Designing a Minibinder Against a PhiE125 gp8 Family Phage Protein

The target is a PhiE125 gp8 family phage protein, and the binder is a 63-residue minibinder that meets it mainly through two helices. The site poses a mixed chemical problem. Much of it is a nonpolar surface of leucine, alanine and methionine side chains on the target's helices, which calls for nonpolar side chains from the binder. Around that surface lie a histidine, arginines, aspartates and loops with exposed backbone, where polar groups need partners. A good binder must cover the first region and satisfy the second.

Target sequence: MPLQLVTPPALEPVTLSEARLHLRVDTADDDPLIGALISAARLHAEMLTARQFLPARWRLVLDRFTPMVLLNRSPVVSVVSVRYLDMGGLWQIMPATDYVVESSSEPARITPAFGKIWPPTLPQIGSVEILFDAGYADATKVPDGIKRWMLLRVGSLYQHREEMSVLPAGRIDPLPFVDSLLDPYRVVTLL

Starting binder sequence: SFKFTSKEKEEIIEKAFDLALKVIFKMARSKKFSSEQAEIFNKINKRLLEGIEELYLFLQSLN

Backbone model:
């Protein structure tokens, strides 16, 4: 699989305290459930937007370089390394001066630097690895619309917790949920 | 090799979330977790959600 999570985020964009306030819950009794709902809402929104909300490290694994390589987790903070298997089967680390990372638009993309070309790589699965950091710097930098969506999602799920524990198969979103709150933050993935 | 439409990928992911949430709610019905049990509950839920993330990444790789 081309993207691999190397270092997961340490925190969620919405804390238990923030969620309890939104839910008007004043005890810790449901904290394990609420914590799970926060993580589910975060993961769902990250998938819908092609974003990483809080800092994480990812590895992109490719069989070869393409002329322009896309990093499909936004925003990209930095490219940690680009490495490849050479024709002799040895890992080589590309100097940072041999490639350009363009991250002013999303998704970020990597091309060879001016006057450089992608090196030949061993013709096998996984010959190229790009390690990168993505995410907003902290929870205060996560767009408010994303946090509002997460709180609405958690609220909807929590309010229907008894029904959700006994419902048969099918969708478990018991209220219409306005996914359009995420639309401004969706990253279009081009291949 | 598989080929899924964008709609089919979306449906698979939505169903996976629905199933995971139903499992989470069924476990939470016990309502009386010790601190140790709450920790185990949190670890199980983390792994369920990690599985959905892996499924999403797999589906994205099929195009």

In the starting model, binder helix 1 lays Phe17, Leu21, Ile24, Phe25 and Ala28 against the target, while helix 2 contributes Phe41, Leu49, Ile52, Tyr56 and Leu57. The structures are computed models, and the effect of each change on binding was likewise judged by computation, not by experiment. Each variant below is compared with the reference, meaning the best design so far.

1. Lys26Gly was predicted to leave affinity about unchanged, so the starting design stayed the reference. Lys26, on binder helix 1, had packed against target Ser165. Glycine has no side chain and made no steady contact. Binder Arg29 also lost its packing on Ser165, and Tyr56 lost a hydrogen bond to the backbone of target Met47. Since the prediction hardly moved, the lysine's contact with this small polar residue probably contributed little.

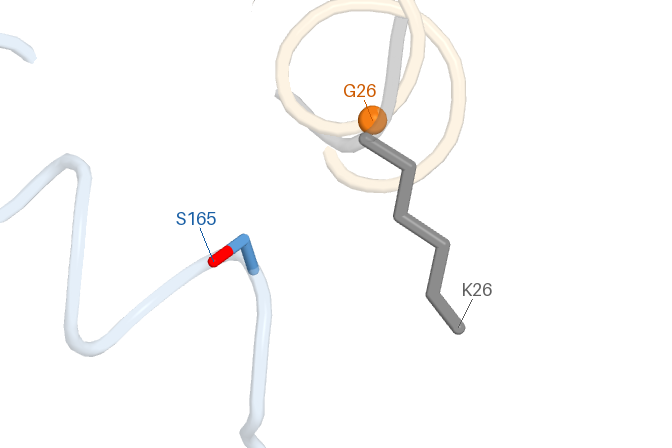
Lys26Gly near target Ser165, with the old side chain in gray, the new one in orange and the target residue in blue. Here and below, any dashes link polar atoms that lie close in one sampled model; the text follows the consensus of the predictions, so the two can differ.

2. Glu10Met + Phe33Met was predicted to bind better, and it became the new reference. Residue 10 is on helix 1, where the glutamate had no steady contact and the methionine only grazed target Leu48. Residue 33, in the loop between the helices, packed on target Pro32 both before and after. Both mutations place a flexible, nonpolar side chain near nonpolar target residues, which may help, but the pair was tested together and the gain cannot be assigned to either one.

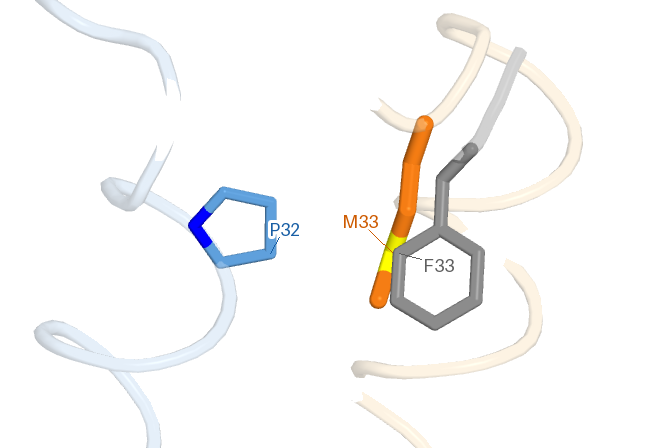
Phe33Met beside target Pro32.

3. Glu11Thr + Ala28Met was less likely to bind, by the model, and the reference was kept. Residue 11 touched nothing steadily with either side chain. Residue 28, near the end of helix 1, packed on target Leu33 as alanine and still did as methionine. Elsewhere, binder Lys22 gained packing on Met164 and Arg29 gained a hydrogen bond to Ser165, while Phe41 lost its packing on Leu33. The bulkier methionine may have crowded Phe41 away from Leu33, though the paired mutation leaves this unproven.

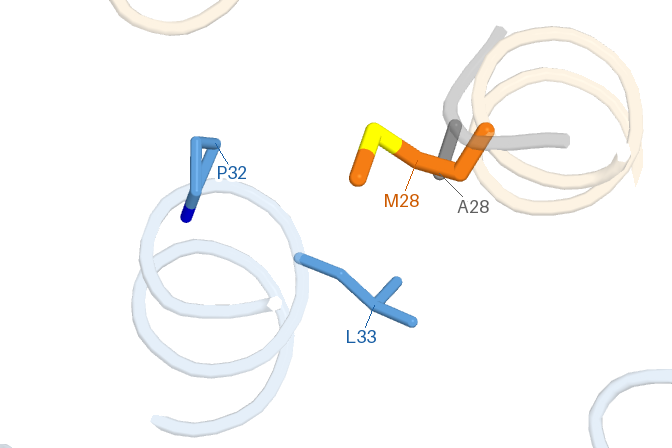
Ala28Met near target Pro32 and Leu33.

4. Glu14Asp made no real difference to predicted affinity, and the reference did not change. Glu14, on helix 1, formed a hydrogen bond to target His44, and the aspartate formed one too. The two side chains carry the same negative charge and differ by one carbon in length, so the likely reason for the flat result is that the essential interaction survived.

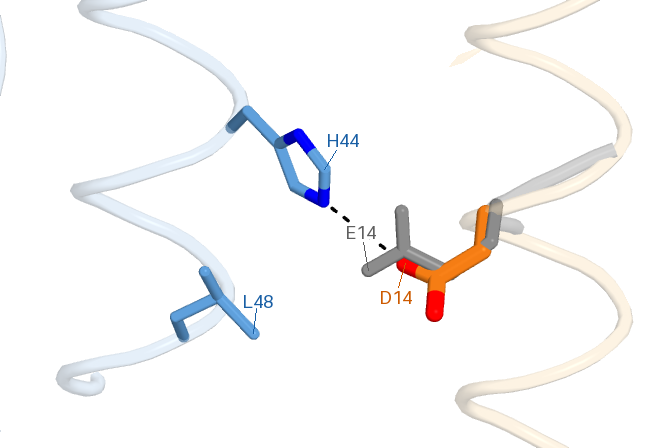
Glu14Asp near target His44 and Leu48.

5. Phe25Trp was predicted to bind worse, so Phe25 was retained in the reference. This helix 1 phenylalanine sat among target Leu33, Leu37, Leu157, Arg161, Met164 and Ser165. Tryptophan kept four of these neighbors and touched His160, but lost Leu37 and Ser165. Both residues are aromatic, so size is the more likely difference: the larger ring system may not fit this pocket as well.

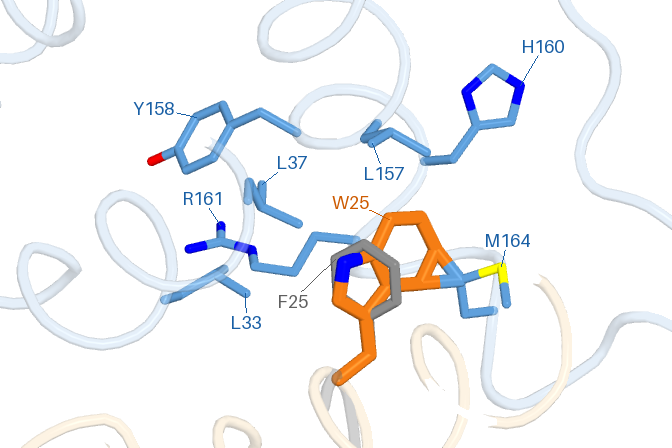
Phe25Trp among target Leu33, Leu37, Leu157, Tyr158, His160, Arg161 and Met164.

6. With Glu53Arg, predicted affinity increased, and this variant became the reference. Glu53, on helix 2, had packed only on target Leu43. Arginine kept that contact and added Leu5, while the neighboring binder residue Ile52 gained packing on Leu43. Arginine's side chain is longer, and its carbon chain can lie against nonpolar surface, which may explain the improvement.

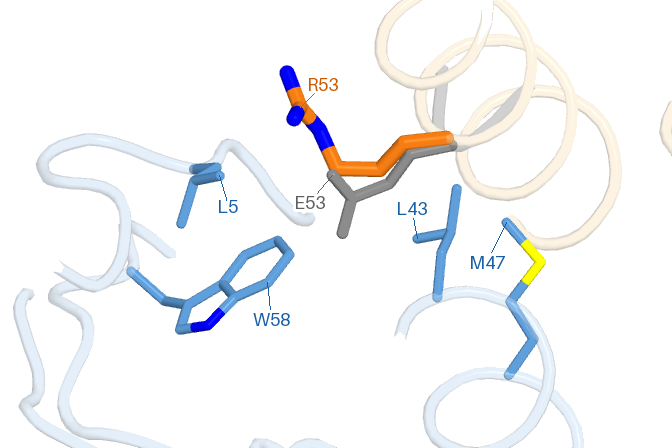
Glu53Arg near target Leu5, Leu43, Met47 and Trp58.

7. Phe25Leu came out about even with the reference, which was therefore kept. In the reference, Phe25 packed on target Leu33, Leu37, Leu157, Arg161 and Met164. The smaller leucine gave up all three leucines, held on to Arg161 and Met164, and picked up Ser165. Binder Asp18 meanwhile gained packing on Ile172 and a hydrogen bond to its backbone. Those gains may have offset the lost packing. Beside the tryptophan result, this suggests that the pocket accepts a smaller nonpolar side chain more readily than a larger one.

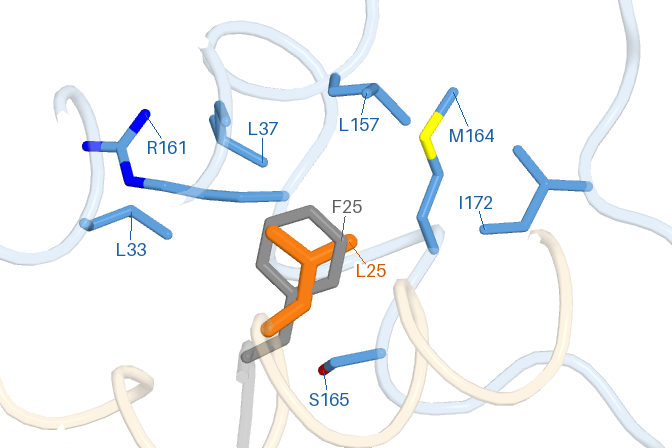
Phe25Leu among target Leu33, Leu37, Leu157, Arg161, Met164, Ser165 and Ile172.

8. Lys22Thr was predicted to bind about as well as the reference, which stayed in place. Lys22, on helix 1, had packed on target Gly170 and formed a hydrogen bond to its backbone. The shorter, uncharged threonine lost both and packed on Ala169 instead. The hydrogen bond therefore seems not to be decisive in the model, although the contacts alone do not show what made up for it.

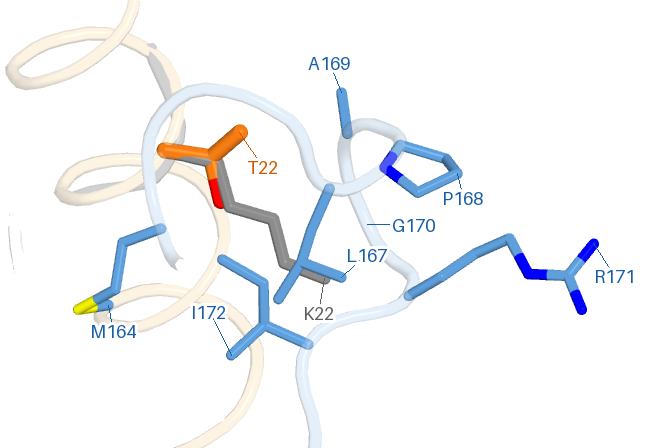
Lys22Thr near target Met164, Leu167, Pro168, Ala169, Gly170, Arg171 and Ile172.

9. Lys22His also left the prediction essentially level, and lysine remained in the reference. Histidine gave up the contacts with Gly170 but formed hydrogen bonds to the backbone of target Met164 and Leu167, and binder Lys26 gained packing on Ser165. One set of polar contacts seems to have replaced another, which would be consistent with the even result.

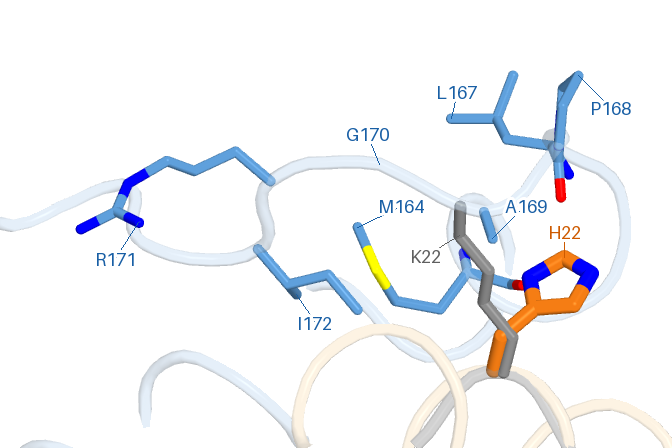
Lys22His near target Met164, Leu167, Pro168, Ala169, Gly170, Arg171 and Ile172.

10. Leu21Tyr + Asn45Tyr was predicted to bind worse, and neither mutation was carried forward. On helix 1, Leu21 had packed on target Leu157; Tyr21 kept that, added Ala40 and Arg153, and formed a hydrogen bond to His44. On helix 2, residue 45 went from packing on Ala36 to packing on Ala36 and Ala40. Yet binder Phe25 lost Leu33 and Leu37, and Met33 lost Pro32. Two bulky rings may have displaced good packing nearby, but the variant does not show which one mattered.

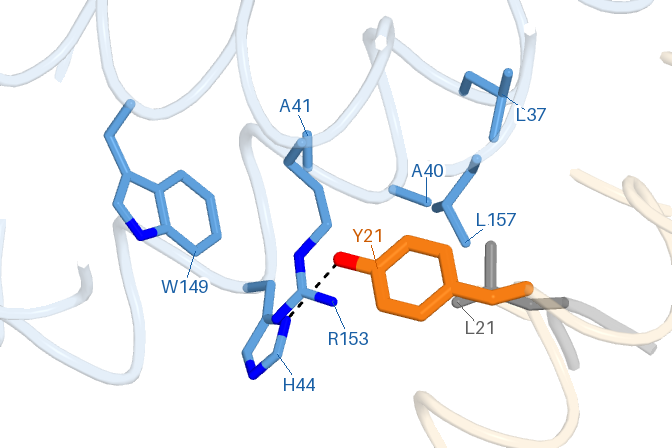
Leu21Tyr near target Leu37, Ala40, Ala41, His44, Trp149, Arg153 and Leu157.

11. Leu21Pro + Lys22Leu caused a large drop in predicted affinity, leaving the reference as it was. Pro21 still packed on target Leu157. Leu22 exchanged the lysine's contacts with Gly170 for packing on Met164 and Ala169. The backbone of binder Phe17 gained a hydrogen bond to Arg153, and Ala28 lost Leu33. Proline is a poor fit within a helix, so a disturbed helix 1 is a plausible cause, though Lys22Leu was not tested alone.

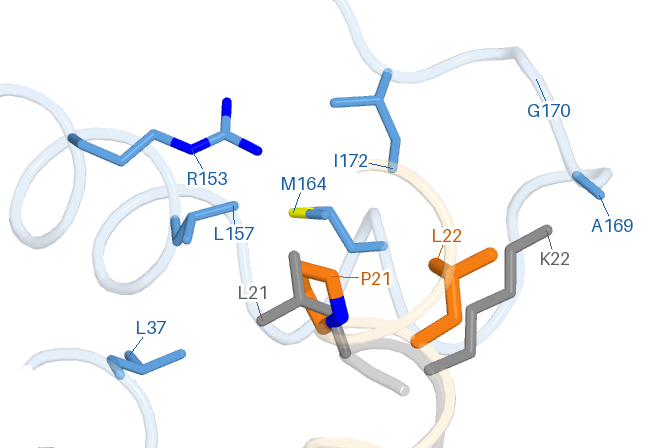
Leu21Pro and Lys22Leu near target Leu37, Arg153, Leu157, Met164, Ala169, Gly170 and Ile172.

12. Asn45Phe + Tyr56Ser was far less likely to bind, by the model, and was not kept. Phe45 packed on target Ala36, as asparagine had, and also on Ala40. At position 56, further along helix 2, both tyrosine and serine packed on Met47. Binder Ile13 and Asp18 gained packing on Met47 and Ile172, respectively, while Phe41 lost Leu33. Serine offers much less surface than tyrosine, which may have hurt, but the two mutations cannot be separated.

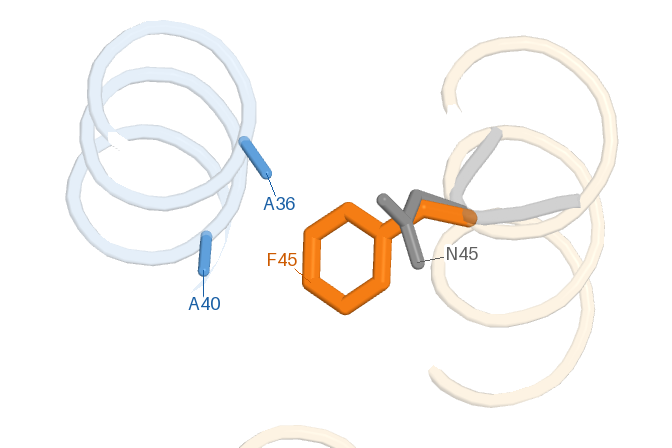
Asn45Phe near target Ala36 and Ala40.

13. Met10Val + Tyr56Arg was also predicted to bind much worse, and the reference again stood. In the reference, Met10 lay at the edge of target Leu48 and Tyr56 packed on Met47. The model did not settle on a reliable placement for this variant, so its contacts cannot be read. Replacing an aromatic ring with a charged side chain beside a methionine may be costly, but the change at residue 10 could also have contributed.

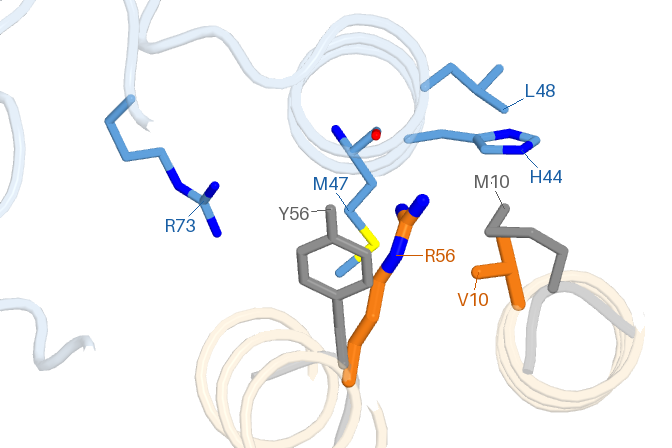
Met10Val and Tyr56Arg near target His44, Met47, Leu48 and Arg73, with the variant laid onto the earlier design's pose.

14. Asn45Val was predicted to bind better, and it became the new reference. Asparagine and valine both packed on target Ala36, so the contact list does not explain the gain. The plain difference is polarity: valine is similar in size to asparagine but nonpolar, and so probably better suited to lying against an alanine.

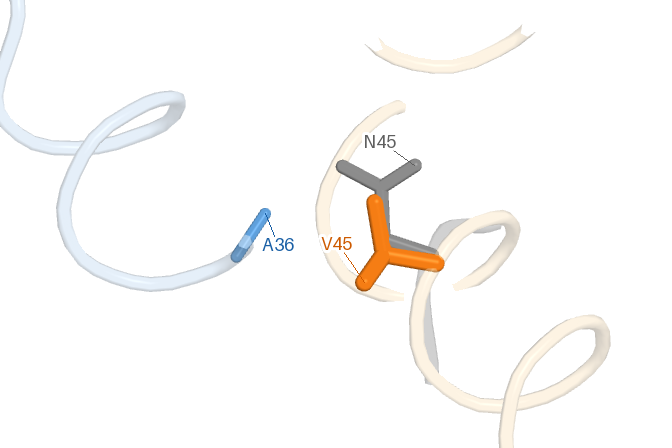
Asn45Val beside target Ala36.

15. Glu14Phe + Ala28Trp lowered predicted affinity, and the reference was retained. Phe14 replaced the hydrogen bond to target His44 with packing on His44 and Leu48. Trp28 kept Leu33, packed on Asp29, Asp30 and Pro32 as well, and formed a hydrogen bond to Asp30. More contacts did not mean a better prediction. Losing the negative charge beside His44 may have mattered, but the bulky tryptophan is an equally open explanation.

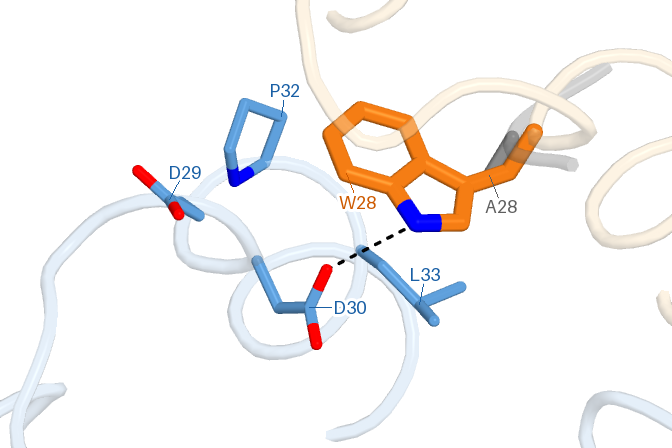
Ala28Trp near target Asp29, Asp30, Pro32 and Leu33.

16. Leu21Phe was predicted to hold affinity roughly steady, so leucine stayed. In the reference, Leu21 packed on target Leu157 and Ile172. Phenylalanine kept Leu157, lost Ile172, and reached Leu37 and Ala40. Binder Lys22 lost its hydrogen bond to the backbone of Gly170, and Ile52 lost its packing on Met47. The larger nonpolar ring probably gained about as much as it cost.

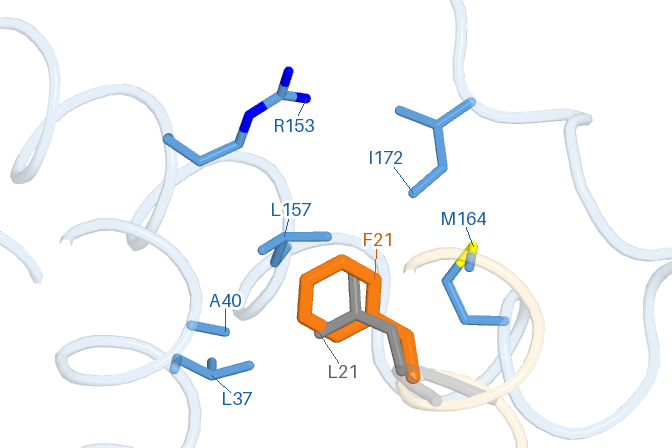
Leu21Phe near target Leu37, Ala40, Arg153, Leu157, Met164 and Ile172.

The overall best design is therefore the Asn45Val variant, which carries Glu10Met, Phe33Met, Glu53Arg and Asn45Val together. It is predicted to bind far better than the starting design, and its modelled interface is a confident one.

Final binder sequence: SFKFTSKEKMEIIEKAFDLALKVIFKMARSKKMSSEQAEIFNKIVKRLLEGIRELYLFLQSLN

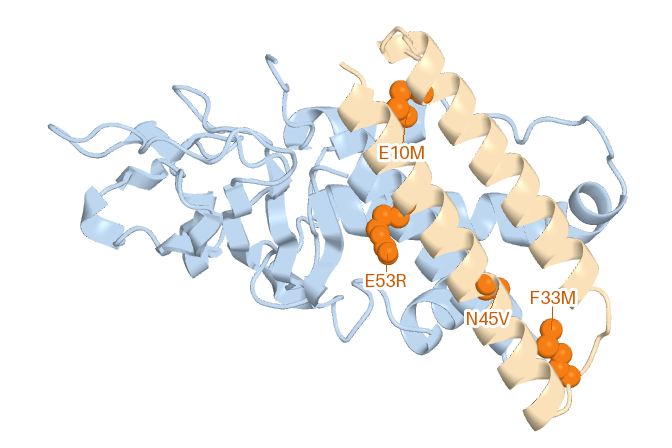
The whole final complex, with the target in pale blue, the binder in pale orange and the side chains that differ from the start as orange spheres.

What this target wants from a binder, as far as the predictions go, is a well-fitted nonpolar core with a few polar contacts at its edges. On helix 1, they favor phenylalanine or leucine at position 25 over tryptophan, and leucine or phenylalanine at 21. Proline at 21 is best avoided, though it was tested only alongside another mutation. An acidic residue at 14 keeps the hydrogen bond to target His44. Position 22 is forgiving, accepting lysine, threonine or histidine, and position 26 tolerates the loss of its side chain. Alanine at 28 is the safer choice, since both larger replacements accompanied worse predictions, each with a second mutation present.

On helix 2, the predictions favor a small nonpolar residue at 45, facing target Ala36; the aromatic replacements there fared badly, but never alone. Arginine at 53 is favored over glutamate beside Leu5 and Leu43. Tyrosine at 56 is worth keeping against Met47, with the caution that both of its replacements were also paired. Methionines at 10 and 33 are supported only as a pair. Phe17, Phe41, Leu49, Ile52 and Leu57 pack on the target in the final model but were never varied, so their importance is inferred from contacts alone. Above all, added bulk or extra contacts should not be taken as a sign of stronger binding, because several variants gained contacts and were still predicted to bind worse.